Antibody recognition of an RNA-binding protein from Eubacteriales

An asparagine ends the chain of the target, an RNA-binding protein from Eubacteriales, offering a binder both its side-chain amide and the terminal carboxylate. The binder here is an antibody Fv. Its complexes are computed models, and the effect of each substitution is inferred from the predicted quality of the interface, not measured.

Target sequence: MVIYEQGGLVKSLSGHDKNEIFVILREEGEYLYLADGKTRTSDKPKRKNKKHVQIIHVKKEELNQKLVQGLPVTDVEIKTFIRHFKREN

Starting design: VH: QVQLVESGGGLVQPGGSLRLSCAASGFTEPPKRMSWVRQAPGKGLEWVSAITGSGSNTYYADSVKGRFTISRDNSKNTLYLQMNSLRAEDTAVYYCARLPIYGLGDDDDYVWGQGTLVTVSS VL: QSALTQPASVSGSPGQSITISCTGTSSDIGSNNDVSWYQQHPGKAPKLMIYGVSNRASGVSNRFSGSKSGNTASLTISGLQAGDEADYYCSSPTSIPGRLVFGTGTKVEIK

Structure prediction before any mutation:
Amino acid sequence: MVIYEQGGLVKSLSGHDKNEIFVILREEGEYLYLADGKTRTSDKPKRKNKKHVQIIHVKKEELNQKLVQGLPVTDVEIKTFIRHFKREN
Amino acid sequence: QVQLVESGGGLVQPGGSLRLSCAASGFTEPPKRMSWVRQAPGKGLEWVSAITGSGSNTYYADSVKGRFTISRDNSKNTLYLQMNSLRAEDTAVYYCARLPIYGLGDDDDYVWGQGTLVTVSS
Amino acid sequence: QSALTQPASVSGSPGQSITISCTGTSSDIGSNNDVSWYQQHPGKAPKLMIYGVSNRASGVSNRFSGSKSGNTASLTISGLQAGDEADYYCSSPTSIPGRLVFGTGTKVEIK
């Protein structure tokens, strides 16, 4: 069973955004609300079915803590996490 | 050409220590995640450890955690594996490698070194 | 963390197609599309053949193809040649951050 944690990452498997990486803002049933801090901002996330994404088993603890507590996250935080993850791996 | 060259292998007694080095050349991008993988004589591949490009995160197989330390010096383009409290089951050829993970990076950067033999024996 | 399960050996005749299975769990192969395949000849370092389930590495013959269904990944070698006789390993990330796991390995024999 795949666990989709807030503040974790996914890679898109389909559509115009195939292979792009997103932060999970929240989970709703079969769907995820996703942001990259660029075209899909934290206040205008992309809604995507779980079957169209691949989990990346990494999580930013600071983002997770904020999202779990219902605190806002910034697009800079999201972009920085994704950029750092790509740069490191 | 991207190239990885391991060194530092040899014969060591149980409980001893060794430090492996992996010299990287030909990479044109900032340093990326690297791994150590080992292969005991006549056996399969076993992932041992990995380190992120900056060295900010390190990861270990349970079989080596607490005994092995991965590190890097990006000014020298060199990866290290400090192996302490060595055991007979650590006997293997040790490879450093840039392995595909998460579908990131350019395909041509995925290479293995030639390996260095570590023998742990009385 | 258990190794991914591969058959110990697979054999075929020159020109045949063979398939090597790589079975894991929903926590590794079943959770991602980052399965890789490596070829290793005796005394040599492994060579990347397939990454991301089905992408051929640079310079790898189109006789090599990869696929995945559920918790099982597969490597298919068509048009079997003597040079394909080697050990083959699959690899996948796991649900534990930063970890990779290799398969048990398959010896391909040409008969």
């Amino acid at each position: 069973m795949v666990i989709y944690e807030q503040g974790g990452l996914v890679k898109s498997l389909s559509g115009h955004d195939k292979n792009e990486i997103f932060v999970i803002l929240r989970e709703e049933g079969e769907y995820l609300y996703l942001a990259d801090g660029k075209t899909r901002t934290s206040d205008k996330p992309k809604r995507k079915n779980k079957k169209h994404v691949q989990i990346i088993h990494v999580k930013k603890e600071e983002l997770n803590q904020k999202l779990v507590q219902g605190l806002p996250v910034t697009d800079v935080e999201i972009k920085t996490f994704i950029r750092h993850f790509k740069r490191e791996n | 050409q991207v190239q990885l060259v391991e060194s530092g292998g040899g014969l060591v007694q149980p409980g001893g220590s060794l430090r492996l080095s992996c010299a990287a050349s030909g990479f044109t991008e900032p340093p990326k995640r690297m791994s150590w993988v080992r292969q005991a004589p006549g056996k399969g591949l076993e992932w041992v450890s990995a380190i992120t490009g900056s060295g900010s995160n390190t990861y270990y197989a349970d079989s080596v955690k607490g005994r092995f330390t991965i590190s890097r010096d990006n000014s020298k383009n060199t990866l290290y594996l400090q192996m302490n409290s060595l055991r007979a089951e650590d006997t293997a050829v040790y490879y450093c490698a840039r392995l595909p993970i998460y579908g990131l990076g350019d395909d041509d950067d995925y290479v293995w070194g030639q390996g260095t033999l570590v023998t742990v024996s009385s | 963390q258990s190794a991914l399960t591969q058959p110990a050996s697979v054999s075929g005749s020159p020109g045949q197609s063979i398939t090597i299975s790589c079975t894991g769990t929903s926590s590794d192969i079943g959770s991602n599309n980052d399965v890789s395949w490596y070829q290793q000849h005796p005394g040599k370092a492994p060579k990347l053949m397939i990454y991301g389930v089905s992408n051929r590495a640079s310079g790898v013959s189109n006789r090599f193809s990869g696929s995945k269904s559920g918790n099982t990944a597969s490597l298919t070698i068509s048009g079997l040649q003597a040079g394909d006789e080697a050990d083959y390993y699959c690899s996948s990330p796991t649900s534990i951050p930063g970890r990779l796991v290799f398969g048990t390995g398959t010896k391909v024999e040409i008969k």

Binder residues carry the prefix H: or L: for the heavy or light chain, numbered sequentially along each. Target residues have no prefix. Initially, the heavy chain surrounds the target's tail, F85 to N89, while the light chain meets a neighboring patch formed by K11, L13, Q54 and H57.

The first variant combines Y to D at position H:102 with S to R at position L:31. The tyrosine packs against I56, F85 and N89, and the serine grazes V2, Q54, I55 and H57. In simulations, the variant binds far less favorably than the starting design and has no reliable pose. Replacing a ring with a charge beside nonpolar residues is plausibly costly, though the arginine may share the blame.

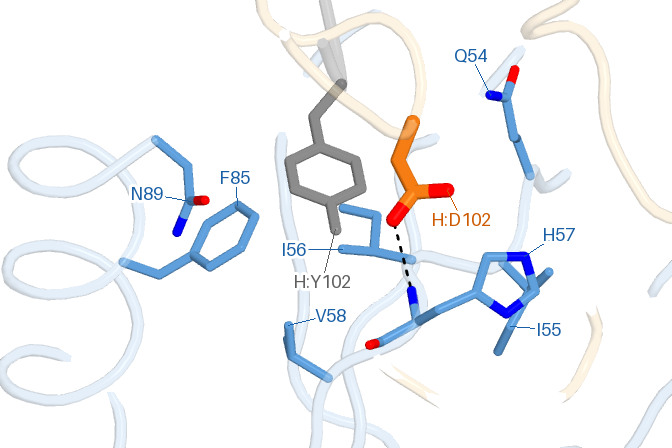
Y to D at position H:102 near I56, F85 and N89, with the old side chain gray, the new one orange and target residues blue. Here and below, any dashes link polar atoms that lie close in one sampled model; the text counts only contacts that most of the models share.

The next variant pairs R to P at position H:33 with S to Y at position L:95. The arginine hydrogen-bonds to N89 and, backbone to backbone, to E88, while the serine rests against H57. With these substitutions, the complex is predicted to be far less stable, and its geometry is uncertain. Proline lacks both a backbone NH and a polar side chain, which could undo the hold on the tail, but the tyrosine's effect cannot be separated.

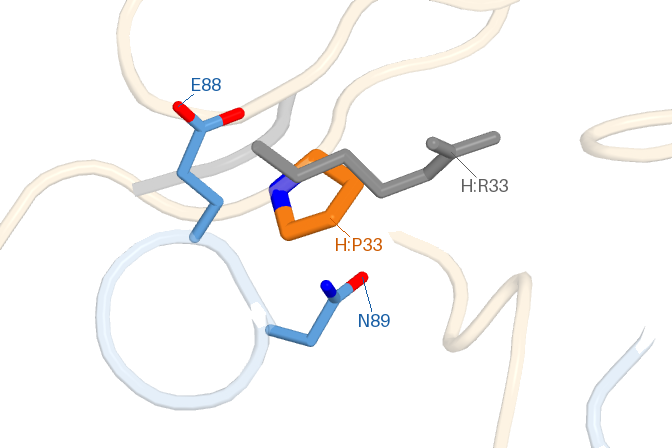
R to P at position H:33, beside E88 and N89.

K to Q at position H:32 comes with S to H at position L:31. The lysine bonds to the backbone of K86 and lies against N89, whereas the serine makes only glancing contact. Predicted binding drops sharply, leaving no dependable pose. Losing a positive charge near the target's acidic end is one possible cause.

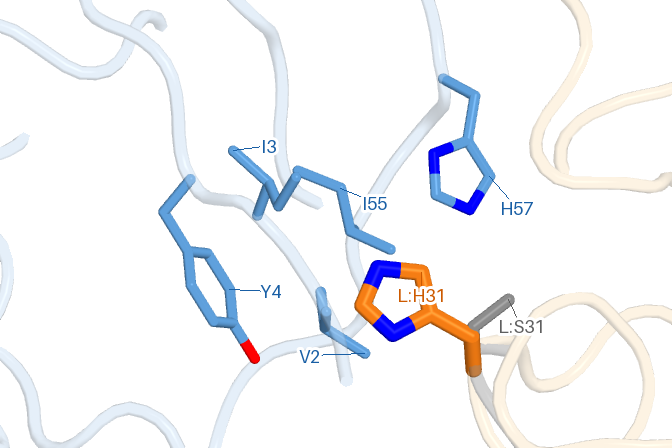
S to H at position L:31, overlaid on the earlier pose near V2, I55 and H57.

T to I at position L:94 alters a residue that only brushes H57. The modelled variant binds more favorably than the starting design and becomes the best design so far. Isoleucine touches H57 just as lightly, so the contacts do not explain the gain.

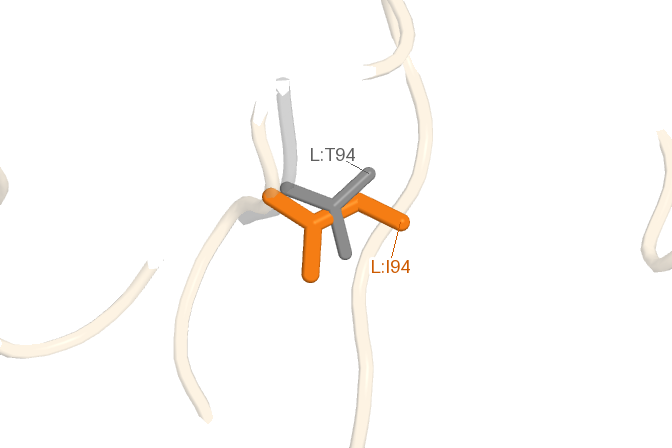
T to I at position L:94, with no target residue close enough to draw.

S to N at position H:54 changes a residue that hydrogen-bonds to E88 through both backbone and side chain. The complex is expected to be about as stable as before, and serine stays. Asparagine keeps these bonds and adds packing on E88, but H:T52 loses its bond to that glutamate. The gain and loss may cancel.

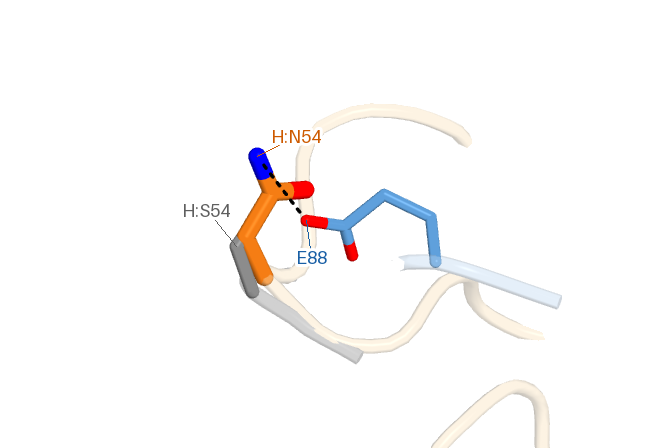
S to N at position H:54, beside E88.

Another variant makes S to R at position H:54 and Y to M at position H:102, replacing a hydrogen-bonding partner of E88 and the ring against I56, F85 and N89. Computed binding falls, and neither substitution is kept. Arginine packs on R87 and E88 and retains the backbone bond, but brings like charge close to R87. Methionine hardly reaches I56 and F85. Although new bonds form elsewhere, the salt bridge from L:D34 to K11 disappears. Repulsion and poorer packing could both contribute.

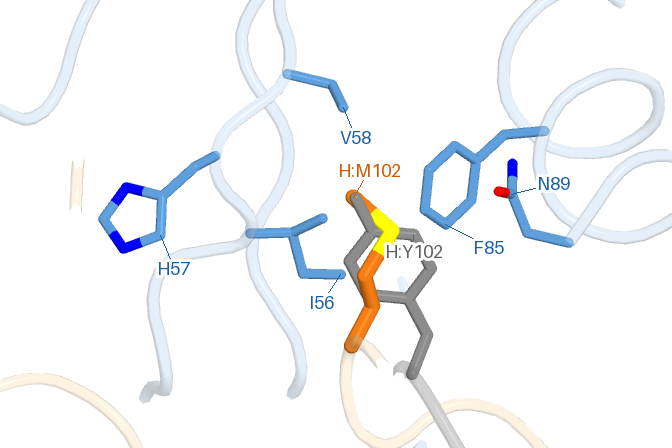
Y to M at position H:102, near I56, F85 and N89.

N to Q at position L:32 lengthens a side chain that, in the best design so far, hydrogen-bonds to Q54. In simulations, this variant binds about as favorably, and asparagine remains. Glutamine bonds to the backbone of I55 instead, and H:L104 gains contact with K86, while the H:R33 bond to N89 and the K11 salt bridge are lost. Contacts appear to be traded without net benefit.

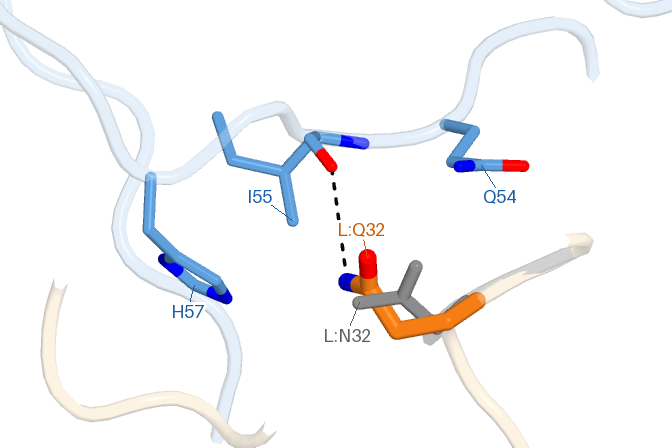
N to Q at position L:32, near Q54, I55 and H57.

T to K at position H:52 accompanies G to N at position H:55. The threonine packs on E88 and hydrogen-bonds to it, and the glycine skims the same residue. The resulting complex is predicted to be much less stable, with no trustworthy arrangement. Lysine might seem a natural partner for glutamate, but it may be too long for this snug loop, or the loop may need glycine's flexibility.

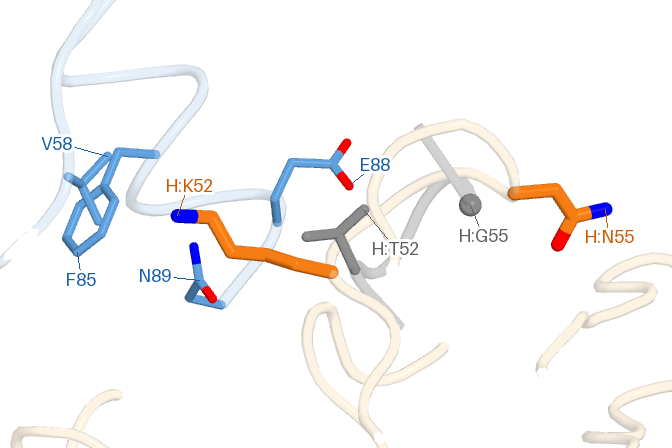
T to K at position H:52 and G to N at position H:55, overlaid on the earlier pose near F85, E88 and N89.

L to G at position H:104 removes a side chain that packs on F85 and N89. Modelled binding drops, so leucine is retained. Glycine makes only faint contact with K11 and N19, H:Y102 picks up I21, and H:R98 loses its bond to the backbone of N89. This rearrangement suggests that leucine both covers F85 and helps seat the loop against the tail.

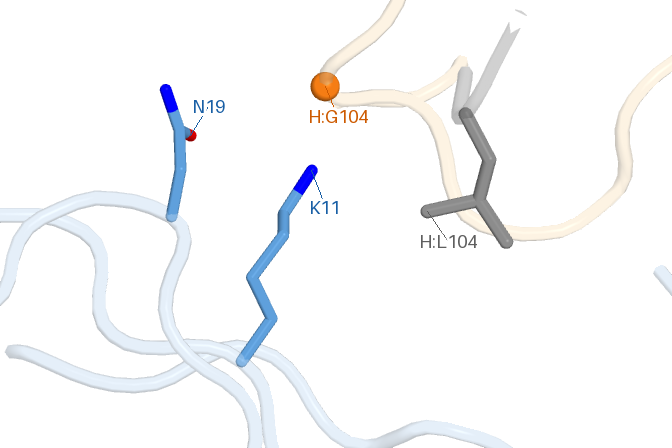
L to G at position H:104 near K11 and N19, with the earlier binder overlaid on the new pose.

R to P at position H:33 and S to Y at position L:95 now return in the design carrying L:I94. Here the arginine still holds E88 and N89, and the serine packs on H57 and bonds to it through its backbone. The variant is computed to bind far less favorably than the best design so far, again without a credible pose. The isoleucine evidently cannot rescue this pair.

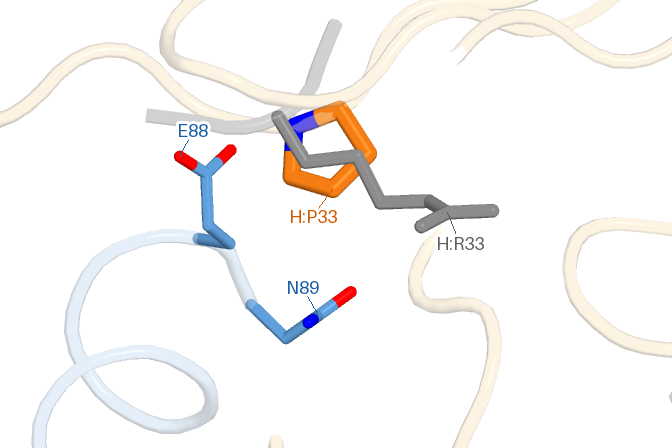
R to P at position H:33, shown with E88 and N89.

S to G at position L:95 strips the side chain from that same partner of H57. Predicted stability is essentially unchanged, and the substitution is not adopted. Glycine loses the bond and the packing, keeping only a light touch on H57. Serine's contacts there seem to contribute little.

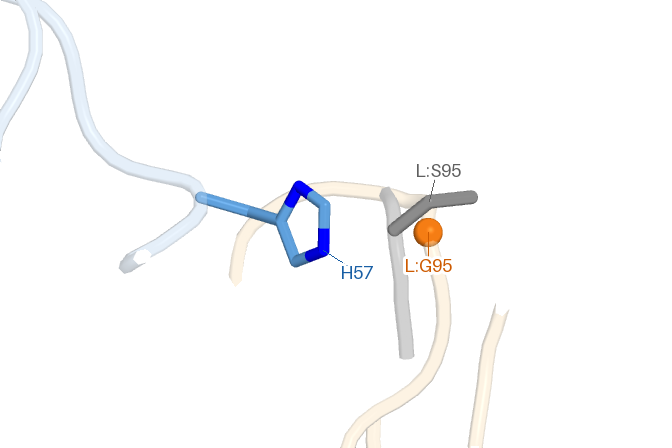
S to G at position L:95, beside H57.

D to Y at position L:34 replaces an aspartate that forms a salt bridge with K11 and a hydrogen bond with Q54. Predicted binding declines, and aspartate stays. Tyrosine packs on Q54 and I56, and L:S31 gains a bond to H57, but L:N33 leaves L13 and H:T52 loses its bond to E88. Added packing apparently fails to repay the lost polar interactions.

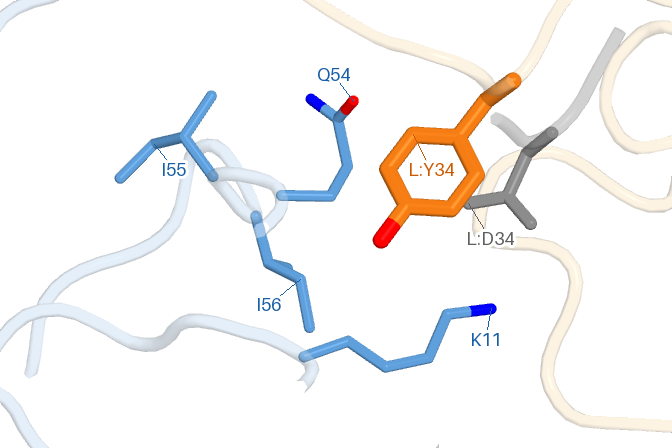
D to Y at position L:34, among K11, Q54, I55 and I56.

K to E at position H:32 is combined with R to H at position H:33. The lysine now bonds to the backbones of K86 and R87, the arginine bonds to E88 and N89, and both pack on N89. In simulations, the variant binds much less favorably and finds no convincing pose. Turning a basic pair into an acid and a mostly neutral ring probably sets the loop against the negative charges of E88 and the terminus.

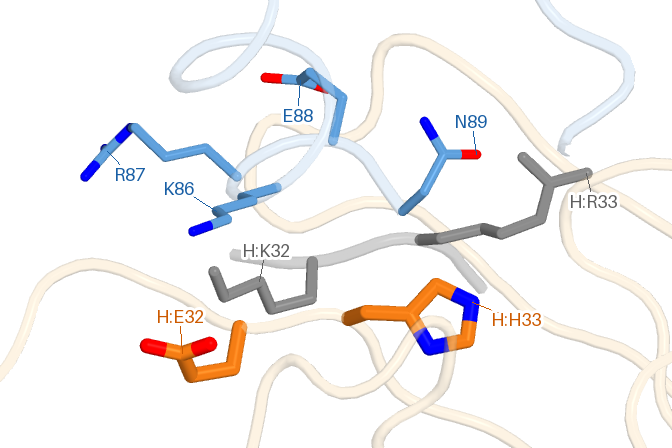
K to E at position H:32 and R to H at position H:33, alongside K86, R87, E88 and N89.

K to F at position H:32 comes with L to K at position H:104, replacing the lysine that bonds to the tail's backbone and the leucine against F85 and N89. The complex is expected to be far less stable, and its pose is unresolved. Either mismatch could be responsible, since phenylalanine cannot donate lysine's hydrogen bonds and the new lysine puts a charge where leucine met an aromatic ring.

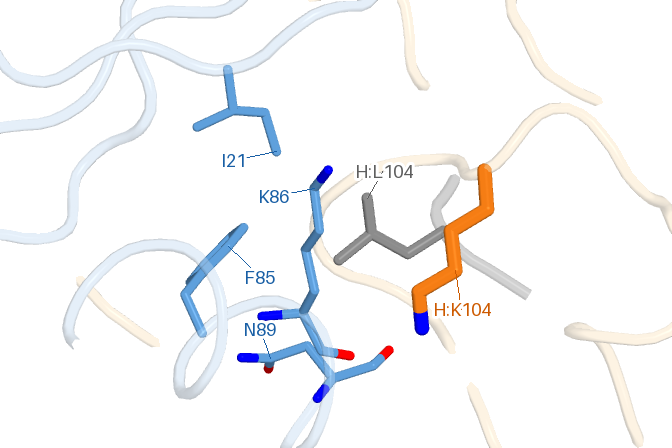
L to K at position H:104, overlaid on the earlier pose near I21, F85, K86 and N89.

S to Y at position L:31 is paired with S to N at position L:95. The first serine lightly touches V2, Q54, I55 and H57, and the second packs on H57 with a backbone bond. Computed binding rises, making this the best design so far. Tyrosine packs on Q54 and I55, and asparagine bonds to H57 through its side chain. L:N32 also settles against Q54, L:N33 bonds to the backbone of L13, and H:L104 reaches K86. Fuller coverage of this patch may explain the gain, though neither substitution is tested alone.

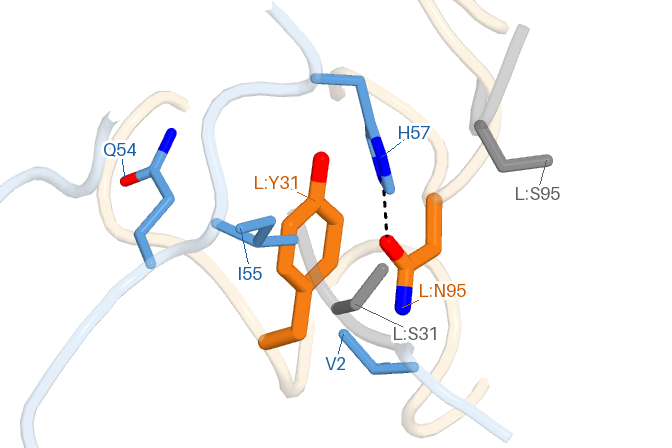
S to Y at position L:31 and S to N at position L:95, with V2, Q54, I55 and H57.

Y to M at position H:110 joins I to T at position L:96. The tyrosine has no persistent target contact, and the isoleucine just grazes H57. The modelled variant binds more favorably than the best design so far and replaces it. Neither new residue engages the target more than its predecessor. Elsewhere, H:K32 packs on R87 and L:N33 bonds to K11 and N19, while bonds from L:N33 to L13 and from the H:Y102 backbone to K11 lapse. The benefit may be indirect, perhaps through loop positioning.

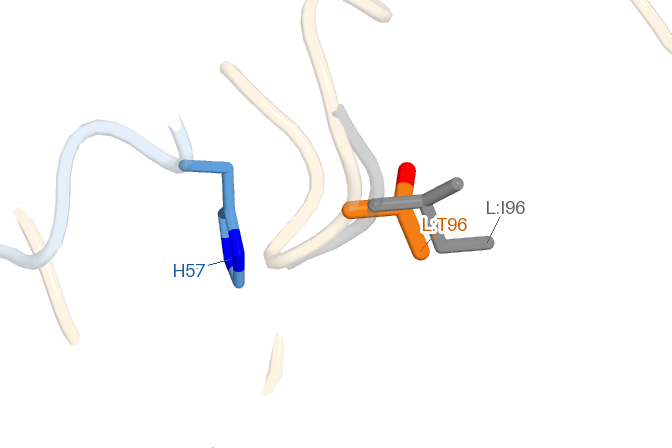
I to T at position L:96, near H57.

K to R at position H:32 is made with G to Y at position H:55. The lysine bonds to the backbones of K86 and R87 and packs on R87 and N89, while the glycine lies at the edge of E88. The complex is predicted to be less stable, and both substitutions are set aside. Arginine keeps only the packing on N89, and tyrosine finds no lasting contact. Positive charge alone may not replace lysine's fit, although losing glycine could also matter.

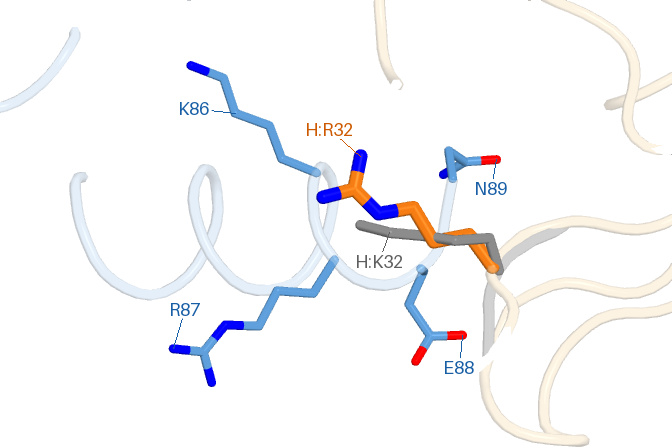
K to R at position H:32, beside K86, R87, E88 and N89.

The best design overall carries H:M110, L:Y31, L:I94, L:N95 and L:T96. It is predicted to bind far more favorably than the starting design, with a confidently modelled interface.

Final design: VH: QVQLVESGGGLVQPGGSLRLSCAASGFTEPPKRMSWVRQAPGKGLEWVSAITGSGSNTYYADSVKGRFTISRDNSKNTLYLQMNSLRAEDTAVYYCARLPIYGLGDDDDMVWGQGTLVTVSS VL: QSALTQPASVSGSPGQSITISCTGTSSDIGYNNDVSWYQQHPGKAPKLMIYGVSNRASGVSNRFSGSKSGNTASLTISGLQAGDEADYYCSSPINTPGRLVFGTGTKVEIK

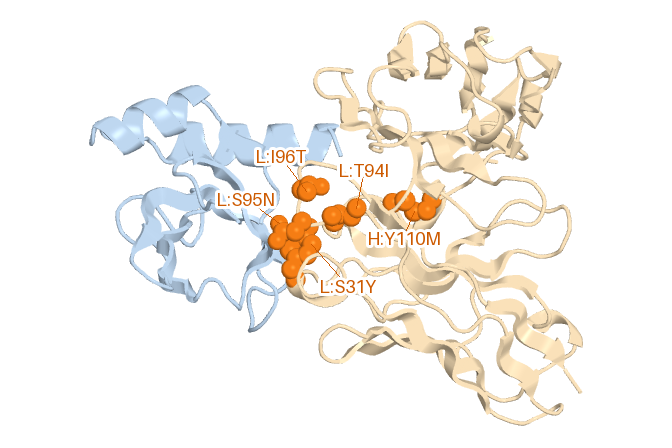
The final complex, with the target pale blue, the binder pale orange and side chains that differ from the start as orange spheres.

For this target, the predictions favor a binder that grips the tail with basic and small polar residues. H:K32 bonds to the backbones of K86 and R87, H:R33 and H:R98 hold N89, and H:T52, H:G53 and H:S54 surround E88, with asparagine tolerated at H:54. F85 is best covered by large hydrophobic side chains, supplied by H:Y102 and H:L104. On the neighboring patch, the models favor an acid at L:34 facing K11, amides at L:32 and L:33 near Q54, and an aromatic L:31 together with an amide at L:95 beside H57. The accepted substitutions all lie outside the residues that grip the tail. The predictions discourage removing the leucine at H:104 or exchanging the acid at L:34 for a ring. On the less direct evidence of paired substitutions, they also argue against replacing H:K32 or H:R33, crowding the loop around E88, placing positive charge beside R87, or setting charged side chains against F85.